Side-chain replacements in a nanobody against a cellobiose porter IIA component

The target is the PTS family cellobiose porter component IIA from the Terrabacteria group.

Target sequence: MEGIESVAFQIIASVGSARSYYIEAIQAAKQGQIKRAKEMVAEGEKEFIQGHHAHAGLIQKEAANESVHLNLILMHAEDQLMSAEGFKIVAEEFIDAYERFEKLESRLS

Starting nanobody, numbered sequentially along the chain: DVQLVESGGGLVQPGGSLRLSCAASGFTFSLYIMSWFRQAPGKEREFIGAISTSGGLTYYAVSEKGRFTISRDNSKNTLYLQMNSLRPEDTAVYYCAALQSLFYGVHPSGFDYWGQGTLVTVSS

Predicted starting complex, target first:
Amino acid sequence: MEGIESVAFQIIASVGSARSYYIEAIQAAKQGQIKRAKEMVAEGEKEFIQGHHAHAGLIQKEAANESVHLNLILMHAEDQLMSAEGFKIVAEEFIDAYERFEKLESRLS
Amino acid sequence: DVQLVESGGGLVQPGGSLRLSCAASGFTFSLYIMSWFRQAPGKEREFIGAISTSGGLTYYAVSEKGRFTISRDNSKNTLYLQMNSLRPEDTAVYYCAALQSLFYGVHPSGFDYWGQGTLVTVSS
């Protein structure tokens, strides 16, 4: 039976992984590994879509007037999803910034 | 000493099945979320699936949906992976791994312990 705890577990596992990829992408870009950083964002997006899909299933249940019982694991799933979305944007901006910085540095040498 | 020892790998024909085991020691197995990963030659380590501490909750990579089943037996400190309908692209070294918290999801950097791996070769 695919209960709320199972869906929450799926969300946390996937979007937490996405968030980790985005954070690592920033570090890779900082070290000049721009291509690697972009690959990490792409990997994170694959993981994020999994969690977003599972989360959409819960929203559909609530819209169909089925009660969704709030508990701690579901709240954690929600905050991980929001955090991952935020870190994607931050990672993309830092990658762009470090890429521009590298180009400027190469013209100065 | 923490040890995770995978076994059950080998050569199998396409369409075949294998059951992998991961024997754990040196830590309280029942307190850890367990996962399987694999790494094909020239590729990065790839997530297969994870199972909760009690075994009641599972999460699988989309690409493995329906072919692989993760289970655990906490009384034997053993994690299992049942692989069916094997394909040549499943050829890889398979690793078990343990983590206490999903704060970082199932990203490899969040795992506390890793096994040494067992080789699975799918070839005709």
């Amino acid at each position: 039976m695919e209960g709320i705890e199972s869906v929450a577990f799926q969300i946390i596992a996937s979007v937490g992984s996405a968030r980790s990829y985005y954070i690592e992408a920033i570090q890779a870009a900082k070290q000049g590994q721009i291509k690697r950083a972009k690959e990490m964002v792409a990997e994170g997006e694959k993981e994020f879509i999994q969690g977003h899909h599972a989360h959409a299933g819960l929203i559909q249940k609530e819209a169909a007037n089925e009660s969704v019982h709030l508990n701690l694991i579901l709240m954690h799933a929600e905050d991980q999803l929001m955090s991952a979305e935020g870190f994607k944007i931050v990672a993309e901006e830092f990658i762009d910034a470090y890429e521009r910085f590298e180009k400027l540095e190469s013209r100065l040498s | 000493d923490v040890q995770l020892v995978e076994s059950g790998g080998g050569l199998v024909q396409p369409g075949g099945s294998l059951r992998l085991s991961c024997a754990a020691s040196g830590f309280t197995f029942s307190l850890y979320i367990m996962s399987w990963f694999r790494q094909a030659p020239g590729k990065e380590r790839e997530f297969i699936g994870a199972i909760s501490t009690s075994g009641g909750l599972t999460y699988y990579a989309v690409s493995e949906k329906g072919r692989f089943t993760i289970s655990r037996d906490n009384s034997k400190n053993t994690l299992y992976l049942q692989m069916n309908s094997l394909r040549p692209e499943d050829t890889a070294v398979y690793y078990c791994a343990a983590l206490q918290s999903l704060f970082y999801g199932v990203h490899p950097s969040g795992f506390d312990y890793w096994g040494q791996g067992t080789l699975v070769t799918v070839s005709s």

All structures and changes in binding described here are computed predictions, and none has been measured.

1. The first design makes two replacements in the starting nanobody, S52G in CDR2 and P108N in CDR3, and is predicted to bind more weakly. In the parent, meaning the best design so far, S52 rests against target F9, while P108 has no consistent contact. The variant cannot be placed reliably on the target. Both replacements could loosen their loops, but their effects cannot be separated.

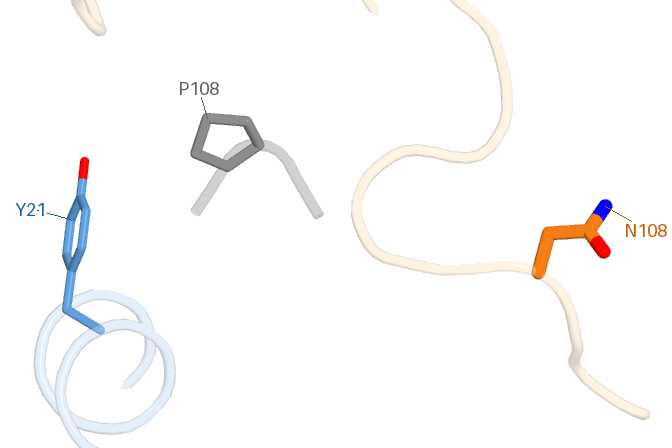
P108N near target Y21, with the variant laid onto the parent's pose, the old side chain in gray, the new one in orange and the target in blue. Each close-up shows one of several predicted models, with close polar atoms joined by dashes; some don't hold up in repeat predictions, and the text doesn't count them.

2. S52T alone leaves predicted binding about the same, so the parent stays. Threonine meets target F9 as serine does. Elsewhere, binder F103 gains contact with target F87, and binder H107 loses its hydrogen bond to target E24. Position 52 seems to have room for an extra methyl group without profiting from it.

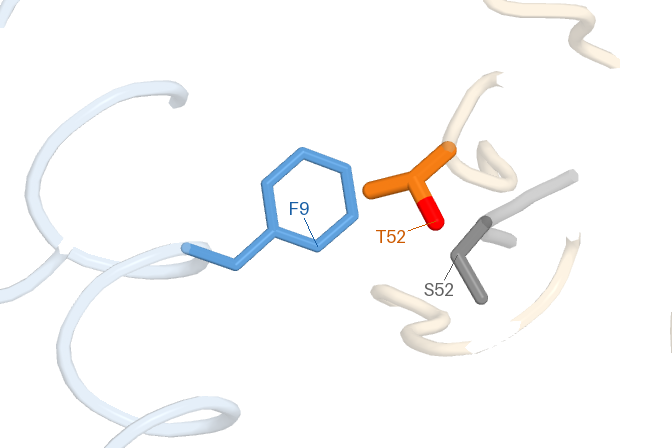
S52T beside target F9.

3. Y59Q in CDR2 with V106M in CDR3 is computed to be unfavorable. The parent's Y59 lies across target F9, Q10, A13 and S14, and its V106 only grazes target A13 and S17. No dependable complex emerges for the variant. Glutamine may be too polar for the patch around F9, or methionine too long for its site.

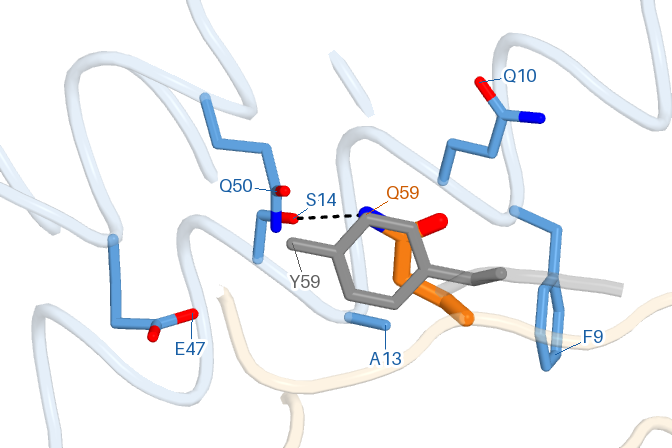
Y59Q with target F9, Q10, A13, S14, E47 and Q50.

4. Pairing L102I with H107Y, both in CDR3, gives a design predicted to bind far worse. In the parent, L102 covers the nonpolar target residues F9, I12 and A13, while H107 sits against target S20, Y21 and E24 and hydrogen-bonds to the last. The new contacts are uncertain. Isoleucine branches closer to the backbone and tyrosine is bulkier than histidine, so either might spoil a close fit.

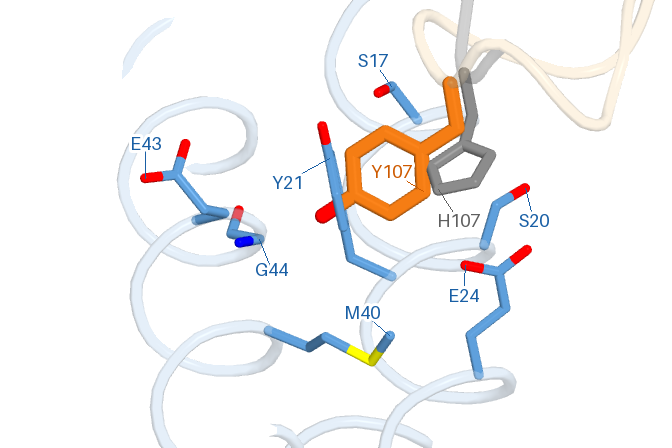
H107Y laid onto the parent's pose, among target residues including S17, S20, Y21 and E24.

5. L102W with G105S, also in CDR3, is computed to be roughly neutral and is not kept. Tryptophan retains leucine's contact with target I12, gives up F9 and A13, reaches I73 and forms a backbone hydrogen bond with H76. Binder G105 brushes target A13, G16 and S17, whereas serine has no lasting partner. The new contacts plausibly make up for the lost ones.

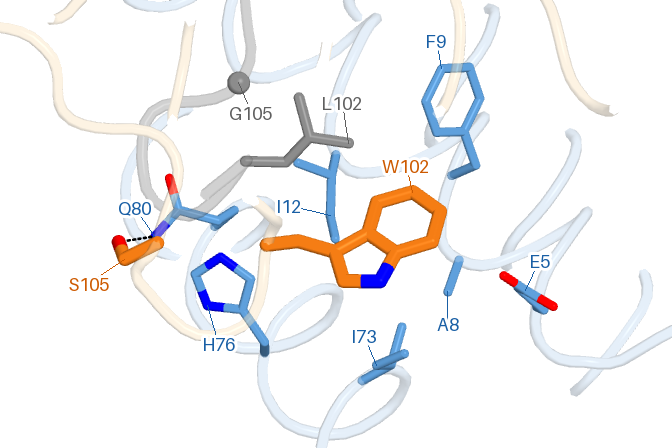
L102W and G105S, with the parent laid onto the new pose, near target F9, I12, I73 and H76.

6. At the same positions, L102H with G105Q is inferior by the score. The variant has no well-defined placement, so only the parent's contacts offer a guide. Histidine brings polar atoms to the site where leucine covers target F9, I12 and A13. Glutamine adds a long side chain where the loop passes target G16 and may crowd that helix.

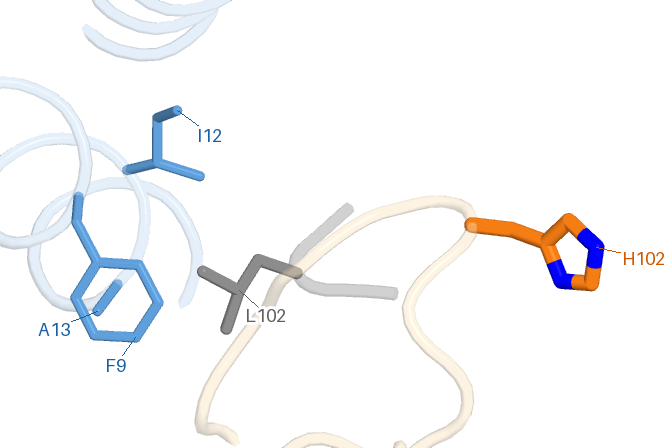
L102H laid onto the parent's pose, with target F9, I12 and A13.

7. The design carrying S52W and V106S is predicted to bind more weakly. Its position on the target is unresolved. Tryptophan may be too large for the space beside target F9 that accepts serine or threonine. Serine at binder position 106 also removes nonpolar surface near target A13 and S17, so the loss cannot be assigned to either replacement.

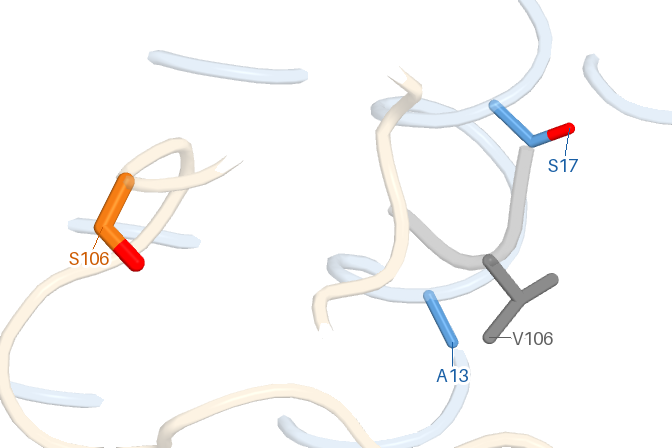
V106S laid onto the parent's pose, next to target A13 and S17.

8. G105F on its own is computed to be unfavorable. The parent's glycine lightly touches target A13, G16 and S17, and the variant yields no trustworthy complex. A glycine facing small residues lets a loop approach a helix closely, and a phenyl ring probably obstructs that approach.

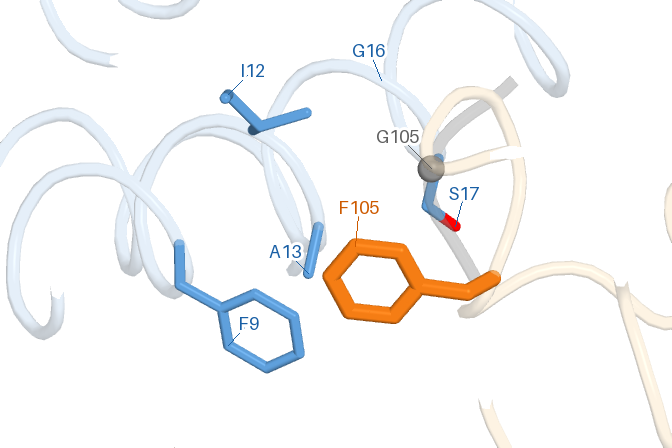
G105F laid onto the parent's pose, with target F9, I12, A13, G16 and S17.

9. With L57I in CDR2, the nanobody is predicted to bind worse. Leucine lies against target E5, S6 and F9, while the contacts of isoleucine cannot be read with confidence. The two side chains match in size and are both nonpolar, which suggests that shape matters here, either for packing or for the conformation of the loop.

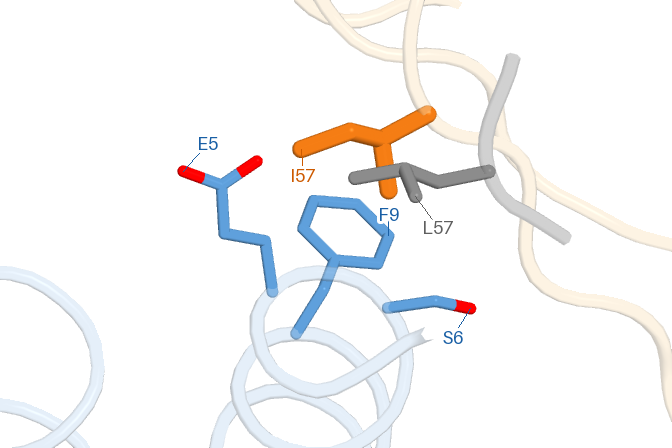
L57I beside target E5, S6 and F9.

10. L31D in CDR1 is superior by the score, and this design becomes the parent. Neither leucine nor aspartate makes a persistent contact with the target, so the contacts do not explain the gain.

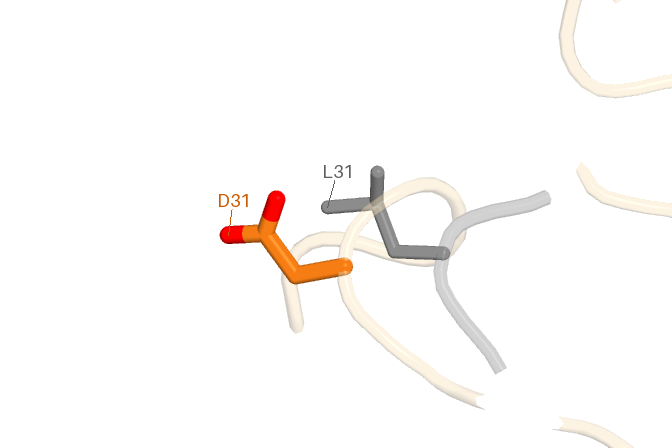
L31D, with no target residue close enough to be drawn.

11. H107R is predicted to bind more tightly and is carried forward alongside L31D. In the parent, histidine touches target S20 and Y21, without the hydrogen bond to E24 seen at the start. Arginine lies along target S17 and Y21, hydrogen-bonds to S20 and forms a salt bridge with E24. Its reach and positive charge appear to suit this polar, acidic site, even though binder Y104 loses a backbone hydrogen bond to target S20.

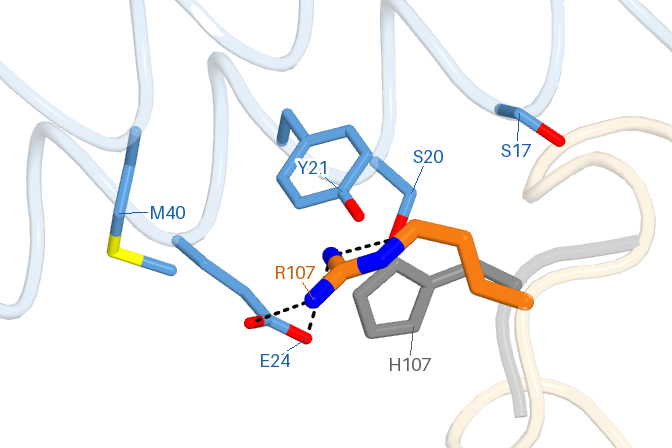
H107R with target S17, S20, Y21, E24 and M40.

12. Y104N with G105N in CDR3 is computed to be strongly unfavorable. In the current parent, Y104 rests on target S20 and I23, and the backbone of G105 hydrogen-bonds to the backbone of target G16. No convincing arrangement is found for the variant. Losing the aromatic ring, disturbing the close backbone approach, or both could be responsible.

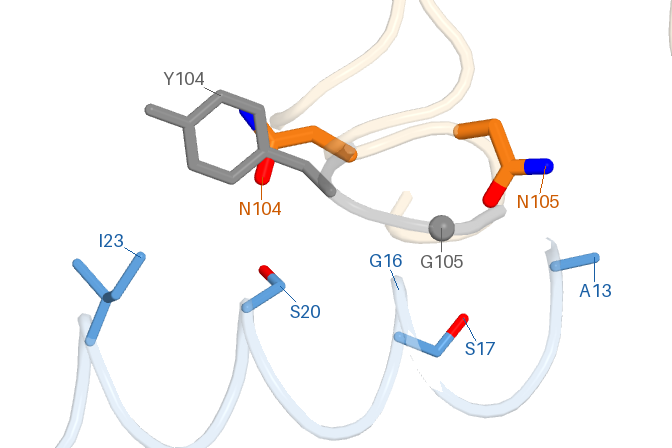
Y104N and G105N laid onto the parent's pose, with target A13, G16, S17, S20 and I23.

13. R107L is predicted to bind far more weakly. Leucine touches target R19 and S20, but its side chain can form neither the salt bridge to E24 nor the hydrogen bond to S20. The nanobody shifts: its framework E44 meets target R36 and M40, and its F47 meets target S17. Meanwhile binder L102 leaves target A13, and binder F103 leaves target R19. Arginine may therefore help hold the whole loop in register.

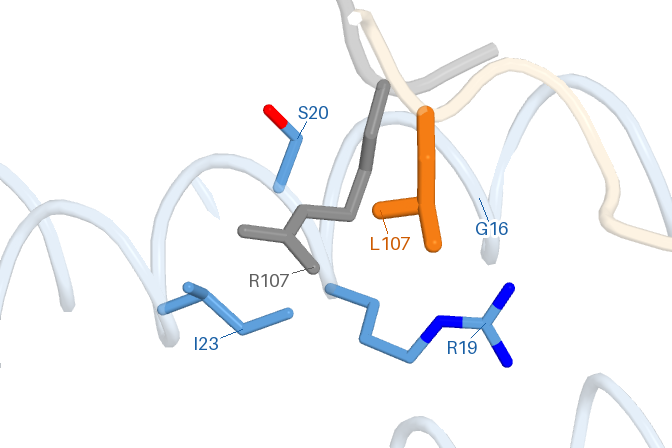
R107L, with the parent laid onto the new pose, near target G16, R19, S20 and I23.

14. The replacement R107V is far inferior by the score. Valine reaches only target S20, and binder Y104 loses its own contact with that residue. Together with the leucine result, this suggests that nonpolar packing cannot stand in for arginine's length and polar interactions.

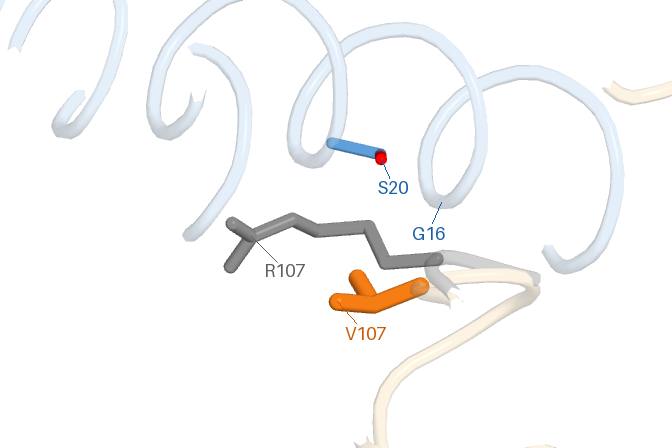
R107V, with the parent laid onto the new pose, near target G16 and S20.

15. Y59V in CDR2 with L99A in CDR3 is computed to be favorable, and both pass into the parent. Valine keeps tyrosine's packing against target F9 and Q10 but gives up the contact with A13 and a hydrogen bond to S14. Binder position 99 has no regular target contact before or after. The tyrosine ring thus seems dispensable in this pairing, but the contacts do not account for the gain, and neither replacement can be credited alone.

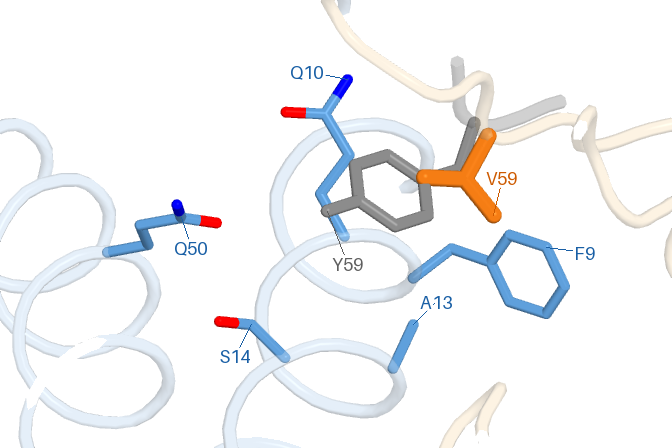
Y59V with target F9, Q10, A13, S14 and Q50.

16. Combining Y104S and G105V gives a design predicted to bind far worse, and the parent stands. There, Y104 lies against target S20 and G105 keeps its backbone hydrogen bond to target G16. The variant settles into no clear binding mode. As in design 12, a ring is removed and the neighboring glycine gains a side chain, either of which might pull the loop off the helix.

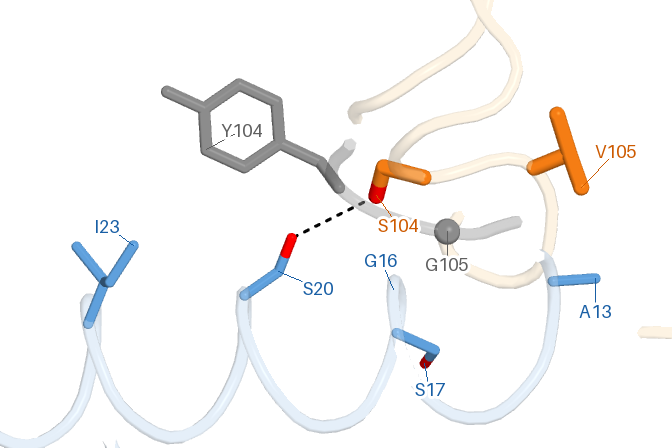
Y104S and G105V with target A13, G16, S17, S20 and I23.

The best design overall is design 15, which carries L31D, Y59V, L99A and H107R. It is predicted to bind far better than the starting nanobody, and its interface is modelled with confidence.

Final sequence: DVQLVESGGGLVQPGGSLRLSCAASGFTFSDYIMSWFRQAPGKEREFIGAISTSGGLTVYAVSEKGRFTISRDNSKNTLYLQMNSLRPEDTAVYYCAAAQSLFYGVRPSGFDYWGQGTLVTVSS

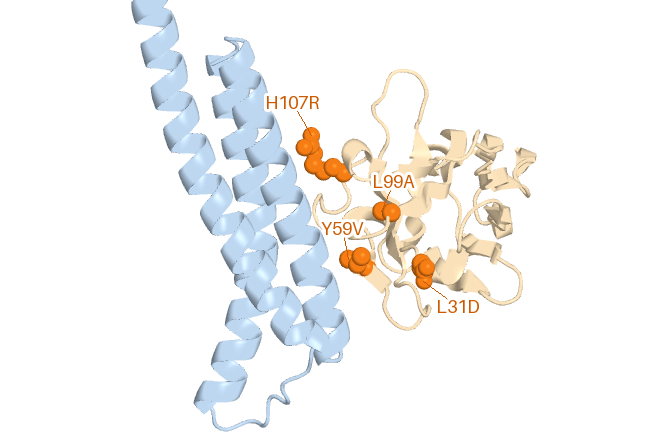
The whole final complex, with the target in pale blue, the binder in pale orange and the side chains that differ from the start as orange spheres.

Against this helical target, the predictions favor a binder that covers the nonpolar patch around target F9 and reaches the charge of target E24. Binder S52, L57, V59 and L102 gather around F9, with L102 also covering target I12 and A13. Position 52 suits a small residue, serine or threonine, and position 57 prefers leucine to isoleucine. Position 59 accepts tyrosine or valine, the latter tested only with L99A. Position 102 appears to need a sizable nonpolar side chain, with tryptophan tolerated alongside G105S.

Further along CDR3, the favored design keeps aromatic residues at 103, against target R19 and F87, and at 104, against target S20. Binder G105 and V106 make backbone hydrogen bonds to target G16 and S17, respectively. The clearest preference is for arginine at 107, whose salt bridge to target E24 is joined by a hydrogen bond from binder S109 to the same glutamate. Away from the interface, aspartate is favored over leucine at 31 for reasons the contacts do not show.

The predictions argue against aliphatic residues at 107 and a bulky side chain at 105. On the less direct evidence of paired replacements, they also discourage glycine or tryptophan at 52, polar replacements such as glutamine at 59 or histidine at 102, and small polar residues in place of Y104.